# Sequential Substitutions in a Nanobody Against an ArsR-Type Domain

## Target and site

The target was an HTH arsR-type domain-containing protein. Proteins of the ArsR family are typically DNA-binding transcriptional repressors, many of which respond to metals.

Target sequence: MTTATQPSKAASDDACCSTASEGGLSEEAAEQVASLLKALADPVRLRLYSAIAARGEEVCVCDIPDVGVAQPTVSHHLRKLRDAGLVDCERRGTWVYYWAVPEALNAARDFMSGNAPGA

The binder was a nanobody, a single antibody domain that contacts its target mainly through three loops, CDR1 to CDR3. Residues are numbered sequentially along each chain.

Starting binder sequence: QVQLAESGGGLVQPGGSLRLSCSASGGIDRFSVMGWYRQAPGKQRELVASILIAESGATNYADSVKGRFTISRDNVEKRVYLEMNNLKPEDTAVYYCNAKRKRREYWGQGTQVTVSS

Here is the predicted structure of the unmutated complex.
């Protein structure tokens, strides 16, 4: 490996930057990121998530746009999003309200960008 | 009224360890995200670590603390912890518990962590 090449330059980013340790995600981190990505890796769930997130506030389940599946299937998909932490919800009387949790995406975004600071 | 209570701060030598704890009046399950921020004198408050309260429990860390700090939650005690190992002088700061729900943020009063020989 190596010659007297450089730490220097861009190719030896690892030598110049102090964040390089082993390379690659730990097993635990990979499981966490994969779980988030799996929750979004479905066209119906992507549409449901985007509709909720676009509101900027909360949305009643009754106001979520029709995404072409029956209501029990919608409830199933919303539960998967909630279990992953991508949305949260609250029951008020007979209705359930949903809102997006933007922090949930930041963990996956940080992984994909490689250098995003955690704040 | 939501009240966050931190504990576990103190003075420690470089290389030492501390464990911070945070609880919330009424429990932590009402929040979507909890975490720890810190502010050193003359610096801006920065995120240290966060954890989703959802079942997945996904965590996020600042680069400066990865591998040394661990955030976790205890479902029985309804607390969030920050385990800080291999502490360095640059970790000296006031550490604040933070909790988020919808667009609201809640902060504890802070606990001092001082790393000095």
């Amino acid at each position: 490996m190596t010659t007297a090449t450089q730490p220097s330059k861009a190719a030896s980013d690892d030598a110049c930057c102090s964040t390089a340790s082993e390379g690659g995600l730990s097993e635990e981190a990979a499981e966490q990121v994969a779980s988030l990505l799996k929750a979004l890796a479905d066209p119906v769930r992507l549409r449901l998530y985007s509709a909720i997130a676009a509101r900027g506030e909360e949305v009643c389940v009754c106001d979520i746009p029709d995404v072409g599946v029956a209501q029990p299937t919608v409830s199933h998909h919303l539960r998967k999003l909630r279990d992953a932490g991508l949305v949260d919800c609250e029951r008020r009387g007979t209705w359930v309200y949903y809102w997006a949790v933007p922090e949930a995406l930041n963990a996956a975004r940080d992984f994909m960008s490689g250098n995003a600071p955690g704040a | 009224q939501v009240q966050l209570a931190e504990s576990g701060g103190g003075l420690v030598q470089p290389g030492g360890s501390l464990r911070l704890s945070c609880s919330a009046s009424g429990g932590i399950d009402r929040f979507s995200v909890m975490g720890w921020y810190r502010q050193a004198p003359g610096k801006q408050r920065e995120l240290v670590a966060s954890i989703l309260i959802a079942e997945s429990g996904a965590t996020n860390y600042a680069d400066s603390v990865k591998g040394r700090f661990t955030i976790s939650r205890d479902n029985v005690e309804k607390r969030v912890y920050l385990e800080m190992n291999n502490l360095k002088p640059e970790d000296t700061a006031v550490y604040y518990c933070n909790a988020k729900r919808k667009r609201r943020e809640y902060w504890g009063q802070g606990t001092q962590v001082t790393v000095s020989s």

Every structure and every outcome below was inferred by computation; nothing was measured.

The modelled site combined target helices (including Gln32, Ser35, Leu36, Asp83, Ala84, Glu103 and Ala104), strands (Asp88, Cys89, Glu90, Trp99) and loops (Gly56, Glu57, Glu58, Gly85, Val101). It was rich in acidic residues, with a few small or greasy patches between them. In the starting binder, Ser32 of CDR1 hydrogen-bonded to target Asp88. CDR2 lay along the helices, and the basic CDR3 residues Lys100, Arg101 and Lys102 formed salt bridges with target glutamates.

Each round applied one or more substitutions to the current lead, the best design up to that point.

## Round 1: Substitutions at Phe31, Val33, Leu52 and Ala54

The changes were phenylalanine 31 to leucine, valine 33 to phenylalanine, leucine 52 to glutamate and alanine 54 to leucine. With all four made, the binder was predicted to bind the target far worse, and the starting design remained the current lead. Before the change, binder Val33 packed against target Glu103, and Leu52 against Glu103 and Ala104. The variant gave no reliable binding arrangement. Glutamate 52 may have placed negative charge near acidic Glu103, but the four effects cannot be separated.

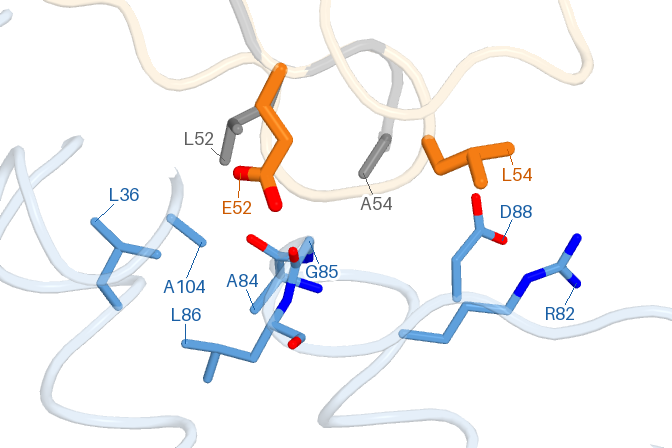
Leucine 52 to glutamate and alanine 54 to leucine, with the old side chains gray, the new ones orange and target residues, including Arg82, Ala84, Gly85 and Ala104, blue; the variant is laid onto the earlier pose. These views use one predicted model apiece and draw its polar contacts as dashes; the description keeps to bonds found in a majority of the models.

## Round 2: Alanine 58 to valine

Introducing valine at position 58 of CDR2 was predicted to increase affinity for the target, and the variant became the current lead. Alanine 58 had made only slight contact with target Gln32 and Leu36, whereas valine packed against both. The larger aliphatic side chain probably filled space that alanine left open.

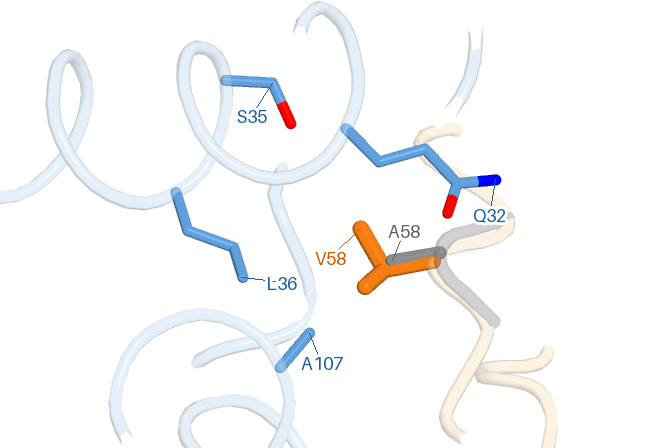
Alanine 58 to valine, shown with target residues Gln32, Ser35, Leu36 and Ala107.

## Round 3: Lysine 102 to glycine

For lysine 102 to glycine in CDR3, the predicted affinity went down, and the lead was kept. Lysine 102 had formed salt bridges with target Glu58 and Glu90 and packed on Trp99, although it also sat near the like-charged Arg92. Glycine kept only a faint contact with Trp99. Binder Arg101 gained a hydrogen bond to the backbone of Cys89, and binder Arg104 a salt bridge with Glu90. These gains apparently did not make up for the missing side chain.

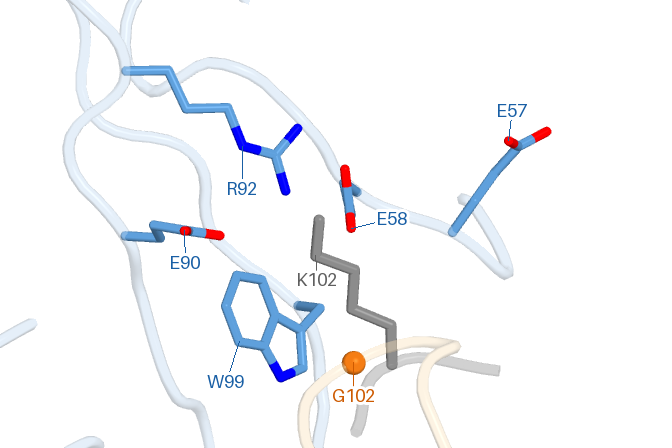
Lysine 102 to glycine, shown with target residues Glu57, Glu58, Glu90, Arg92 and Trp99.

## Round 4: Substitutions at Val33, Ala54, Arg101 and Lys102

The variant carrying valine 33 to isoleucine, alanine 54 to serine, arginine 101 to lysine and lysine 102 to proline was predicted to bind the target far worse, so the lead stood. The model could not place it with confidence. In the lead, Arg101 paired with target Glu90 and packed on Trp99, while Lys102 paired with Glu58 and Glu90. Proline could not have replaced the charge of Lys102, but the round does not show which change did the damage.

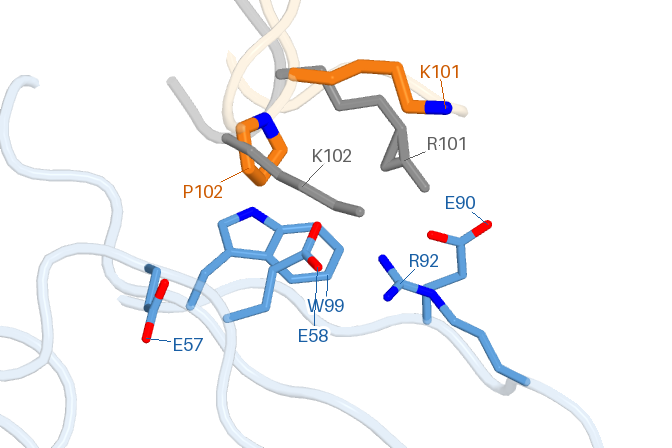
Lysine 102 to proline and arginine 101 to lysine, shown with target residues Glu57, Glu58, Glu90, Arg92 and Trp99.

## Round 5: Substitutions at Arg30, Ser56, Thr59 and Lys102

The combined substitution of arginine 30 to tyrosine, serine 56 to leucine, threonine 59 to valine and lysine 102 to tyrosine was predicted to enhance affinity for the target. All four were carried forward in the new lead.

Position 30 had no steady target contact before or after. Leucine 56 packed on target Ser35, Leu36 and Ala84 and kept the backbone-to-backbone hydrogen bond with Asp83, while the serine side chain's bond to the Ala84 backbone was lost. Valine 59 kept its backbone hydrogen bond to Gln32 but lost the one made by threonine's side chain. Tyrosine 102 gave up lysine's salt bridges, packed on Glu57, Glu58 and Trp99, and hydrogen-bonded to the backbone of Glu58. Added greasy and aromatic contact may explain the gain, though it belongs to the set as a whole.

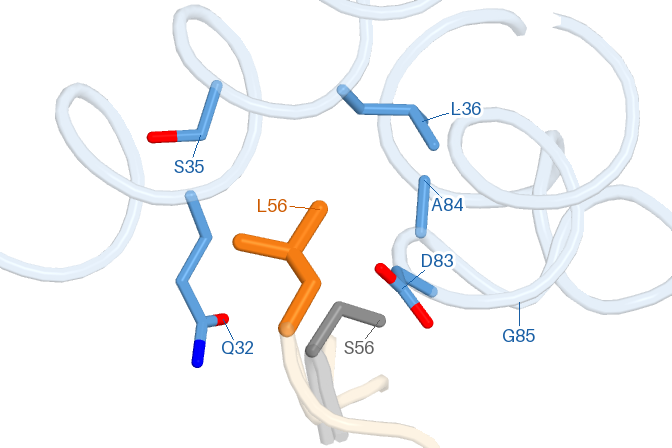
Serine 56 to leucine, shown with target residues including Gln32, Ser35, Leu36, Asp83 and Ala84.

## Round 6: Glutamate 105 to aspartate

The effect of glutamate 105 to aspartate on binding was predicted to be neutral, and the lead was retained. Neither residue had a steady contact with the target. Elsewhere, binder Lys100 packed on target Glu103 instead of forming a salt bridge with it, and Leu52 no longer packed there. The conservative change kept the negative charge at position 105, which fits the small effect.

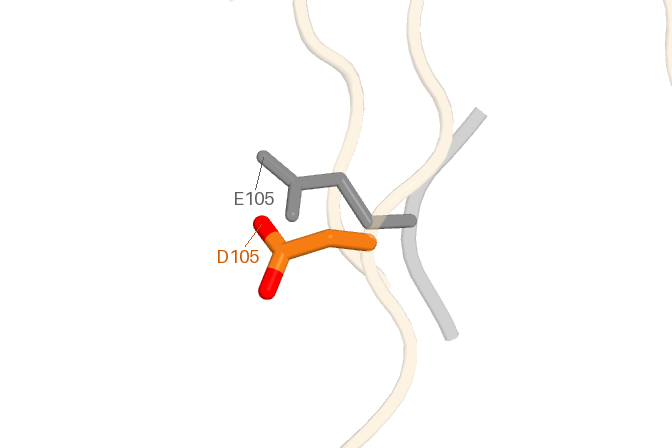
Glutamate 105 to aspartate, with no target residue close enough to be drawn.

## Round 7: Serine 32 to tyrosine

If serine 32 in CDR1 were changed to tyrosine, the binder was expected to bind the target far worse; the lead did not change. Serine 32 hydrogen-bonded to target Asp88 and packed on Asp88 and Val101. With tyrosine, no dependable pose emerged. The much larger side chain may not have fitted where serine sat.

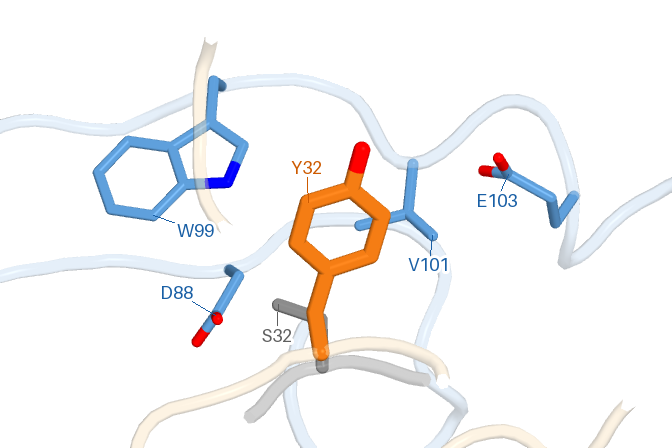
Serine 32 to tyrosine, shown with target residues Asp88, Trp99, Val101 and Glu103.

## Round 8: Serine 32 to glycine

Introducing glycine at the same position was predicted to decrease affinity for the target by a large margin, and the lead again stood. Only a marginal contact with target Asp88 remained; the hydrogen bond and the packing on Val101 were gone. Glycine has no side chain to supply either, which probably accounts for much of the loss.

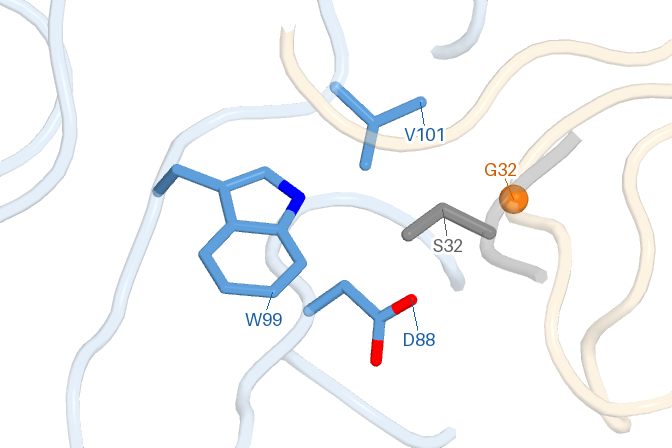
Serine 32 to glycine, shown with target residues Asp88, Trp99 and Val101.

## Round 9: Substitutions at Glu55, Val59, Lys100 and Tyr102

For glutamate 55 to histidine, valine 59 to isoleucine, lysine 100 to asparagine and tyrosine 102 to phenylalanine together, the predicted affinity went sharply down. The lead was unchanged. In it, Glu55 packed on target Asp83 despite the like charge, and its backbone bonded to the Asp83 backbone. Lys100 formed a salt bridge with Glu103, and the Tyr102 side chain hydrogen-bonded to the Glu58 backbone. The variant's placement was too uncertain to compare. Neutral asparagine could not restore the salt bridge, but no single change can be blamed.

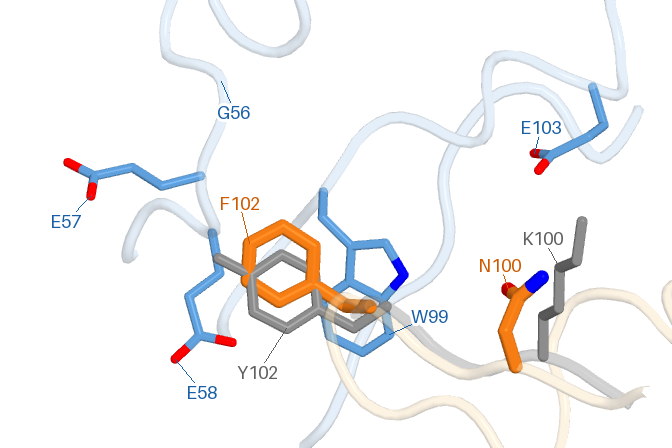
Tyrosine 102 to phenylalanine and lysine 100 to asparagine, shown with target residues Gly56, Glu57, Glu58, Trp99 and Glu103.

## Round 10: Leucine 56 to tyrosine

The tyrosine 56 variant was predicted to bind the target worse, and the lead was kept. Tyrosine packed on target Ser35 and Asp83 but lost leucine's contacts with Leu36 and Ala84, along with the backbone hydrogen bond to Asp83. Binder Tyr61 gained packing on target Gly118. The bulkier ring probably suited this small patch less well than leucine.

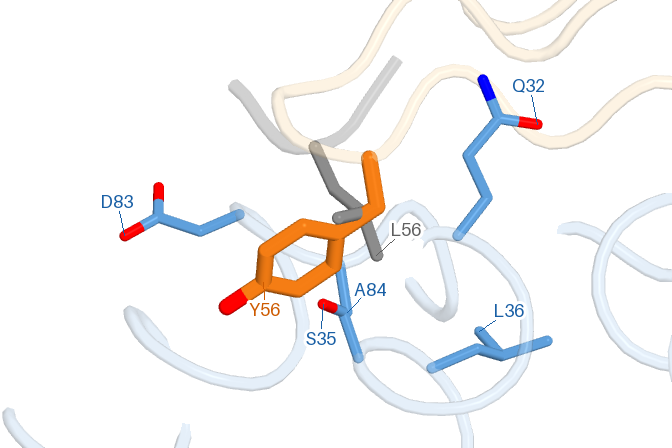
Leucine 56 to tyrosine, shown with target residues Gln32, Ser35, Leu36, Asp83 and Ala84.

## Round 11: Substitutions at Leu52, Leu56, Arg101 and Tyr102

The combined substitution of leucine 52 to methionine, leucine 56 to phenylalanine, arginine 101 to proline and tyrosine 102 to phenylalanine was predicted to reduce affinity for the target severely. The lead remained in place. Its Arg101 formed a salt bridge with target Glu90, hydrogen-bonded to the Cys89 backbone and packed on Trp99. No trustworthy pose was found for the variant. Loss of the arginine charge is a plausible contributor, but it was not isolated here.

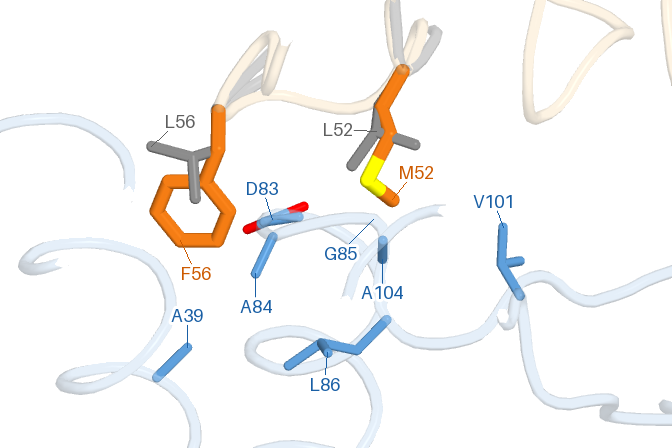
Leucine 56 to phenylalanine and leucine 52 to methionine, laid onto the earlier pose, with target residues including Asp83, Ala84, Gly85 and Ala104.

## Round 12: Arginine 101 to tyrosine

The effect of arginine 101 to tyrosine on binding was predicted to be strongly detrimental, and the lead was retained. This round tested position 101 alone. Arginine's links to target Glu90, Cys89 and Trp99 had no confident counterpart in the variant. Tyrosine could offer an aromatic ring to Trp99 but no positive charge to Glu90, a likely reason for the loss.

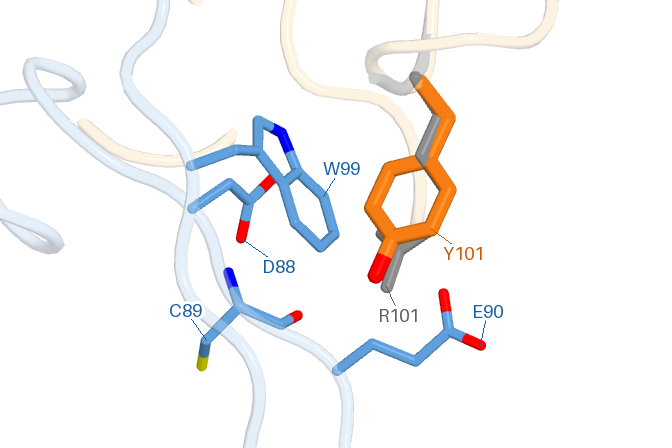
Arginine 101 to tyrosine, laid onto the earlier pose, with target residues Asp88, Cys89, Glu90 and Trp99.

## Round 13: Substitutions at Leu52, Val59, Arg101 and Tyr102

If leucine 52 became valine, valine 59 serine, arginine 101 tryptophan and tyrosine 102 methionine, the binder was predicted to bind the target far worse. The lead did not change. In it, Leu52 packed on target Gly85, Glu103 and Ala104, and the Val59 backbone hydrogen-bonded to Gln32. The variant's position on the target was unresolved. Tryptophan, like tyrosine before it, lacked arginine's charge, though the other three changes may also have contributed.

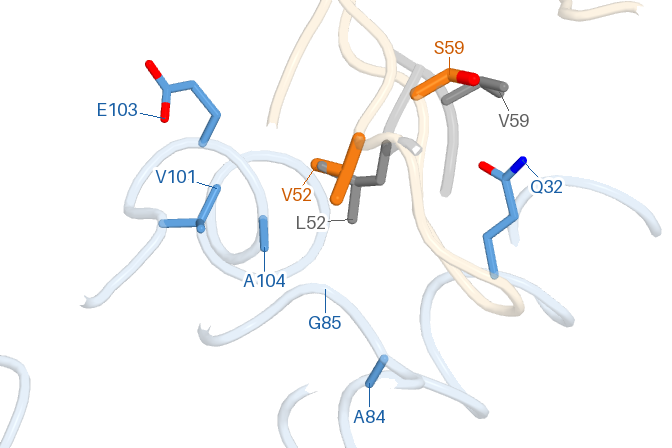
Leucine 52 to valine and valine 59 to serine, shown with target residues including Gln32, Gly85, Glu103 and Ala104.

## Round 14: Tyrosine 102 to valine

Introducing valine at position 102 was predicted to decrease affinity for the target greatly, so the lead stayed. Valine still packed on target Glu58 and Trp99 but lost Glu57 and the hydrogen bond to the Glu58 backbone. Binder Ser32 gained a hydrogen bond to Trp99, while Leu52 lost its packing on Glu103. Valine has neither an aromatic ring nor a polar group, which probably weakened this contact.

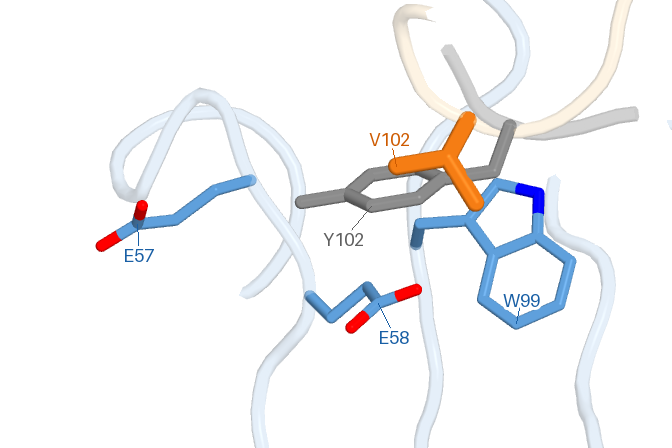
Tyrosine 102 to valine, shown with target residues Glu57, Glu58 and Trp99.

## Round 15: Leucine 56 to glutamine

For leucine 56 to glutamine, the predicted affinity went down, and the lead was kept. Glutamine gained a hydrogen bond to target Ser35 and kept both the backbone bond to Asp83 and the packing on Ala84. It lost the packing on Ser35 and Leu36. A polar side chain was probably a poorer match for greasy Leu36.

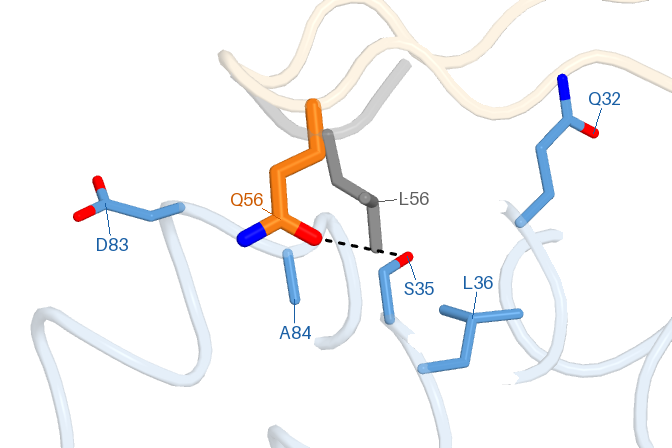
Leucine 56 to glutamine, shown with target residues Gln32, Ser35, Leu36, Asp83 and Ala84.

## Round 16: Substitutions at Leu52, Val59, Tyr102 and Arg103

The variant with leucine 52 to arginine, valine 59 to histidine, tyrosine 102 to asparagine and arginine 103 to histidine was predicted to bind the target far worse. The lead was unchanged. Its Arg103 hydrogen-bonded to the backbone of target Gly56 and packed on Glu57. The variant produced no clear interface. Asparagine lacks the aromatic ring of Tyr102, which may have mattered, but the changes were not tested separately.

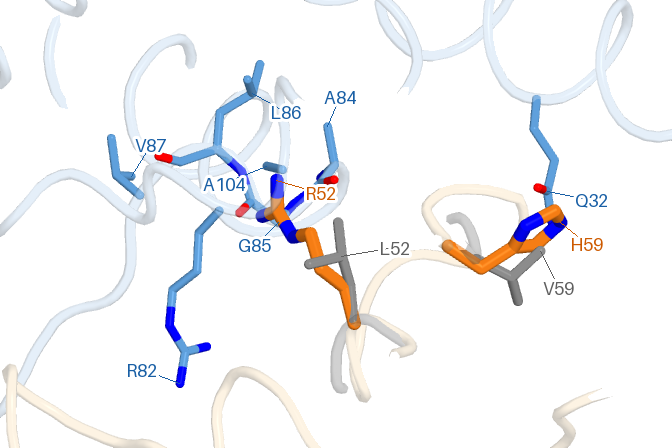
Leucine 52 to arginine and valine 59 to histidine, laid onto the earlier pose, with target residues including Gln32, Arg82, Gly85 and Ala104.

## Round 17: Arginine 103 to proline

The arginine 103 to proline substitution was predicted to reduce affinity for the target, and the lead was retained. Proline made no steady contact, so the hydrogen bond to the Gly56 backbone and the packing on Glu57 both disappeared. Its short, nonpolar side chain could not replace arginine's polar contact.

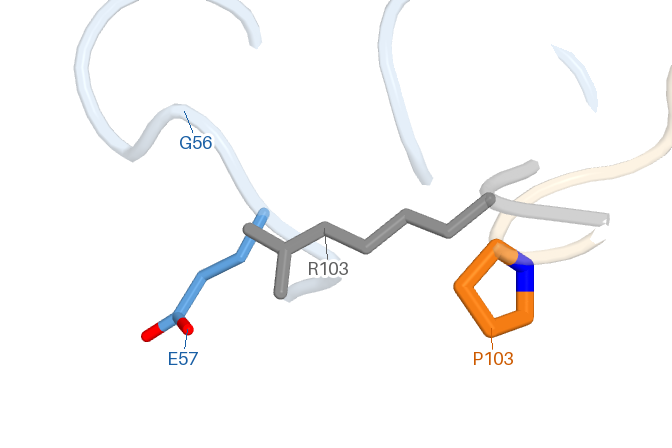
Arginine 103 to proline, shown with target residues Gly56 and Glu57.

## Round 18: Leucine 52 to isoleucine

The effect of leucine 52 to isoleucine on binding was predicted to be favorable, and isoleucine was carried forward in a new lead. Both residues packed on target Gly85, Glu103 and Ala104. The listed contacts therefore do not explain the gain; a subtler difference in fit is possible.

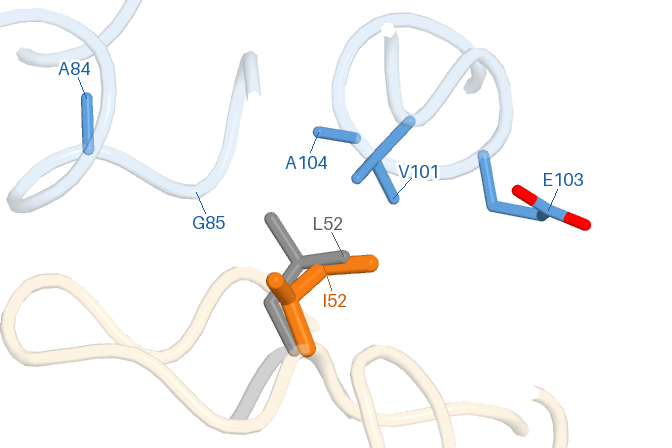
Leucine 52 to isoleucine, shown with target residues Ala84, Gly85, Val101, Glu103 and Ala104.

## Round 19: Substitutions at Ser32, Val33, Glu55 and Val58

If serine 32 became leucine, valine 33 alanine, glutamate 55 threonine and valine 58 alanine, the binder was predicted to bind the target far worse, and the lead was kept. The model offered no convincing pose. Leucine could not have kept serine's hydrogen bond to target Asp88, and alanine 58 reversed the gain of round 2, but their shares of the loss are unknown.

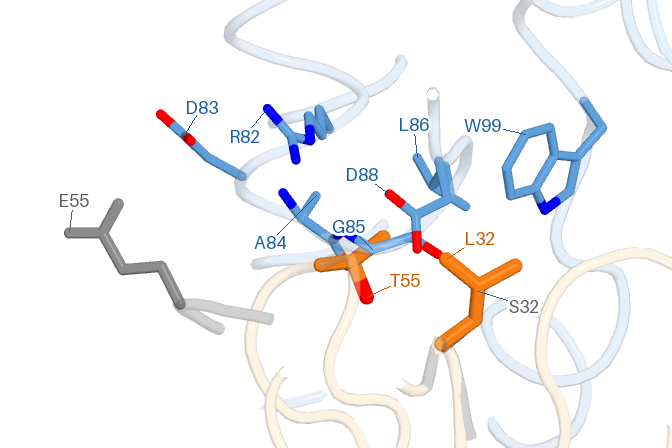
Serine 32 to leucine and glutamate 55 to threonine, laid onto the earlier pose, with target residues including Asp83, Gly85, Asp88 and Trp99.

## Final design

The best design was the round 18 lead. It differed from the start by tyrosine 30, isoleucine 52, leucine 56, valine 58, valine 59 and tyrosine 102. It was predicted to bind far better than the starting design, with a confidently modelled interface.

Final binder sequence: QVQLAESGGGLVQPGGSLRLSCSASGGIDYFSVMGWYRQAPGKQRELVASIIIAELGVVNYADSVKGRFTISRDNVEKRVYLEMNNLKPEDTAVYYCNAKRYRREYWGQGTQVTVSS

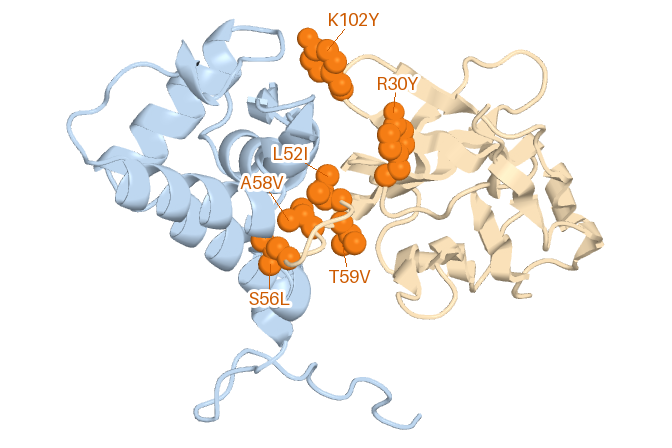
The whole final complex, with the target pale blue, the binder pale orange and the side chains that differ from the start shown as orange spheres.

## What this target wants from a binder

The predictions favor a small, polar residue at position 32, where serine reaches target Asp88. Tyrosine and glycine each failed badly there alone.

In CDR2, they favor compact aliphatic side chains against the helices: isoleucine over leucine at 52, leucine over tyrosine or glutamine at 56, and valine over alanine at 58. Valine 59 arrived within a successful group, so its own value is unproven; its contact with Gln32 comes from the backbone.

In CDR3, arginine 101 appears central, since it meets acidic Glu90 and packs on Trp99, and tyrosine alone was a poor replacement. Tyrosine suits position 102, where an aromatic ring and a polar group meet Trp99 and the Glu58 backbone; valine alone was much worse. Arginine is favored over proline at 103. Lysine 100 can pair with Glu103, but round 6 lost that salt bridge without a predicted penalty, so the pairing may not be essential.

The changes to avoid are those that remove the side chain at 32, the positive charge at 101 or the aromatic ring at 102. Evidence is weaker for positions 33, 54 and 55, which were altered only within groups that failed.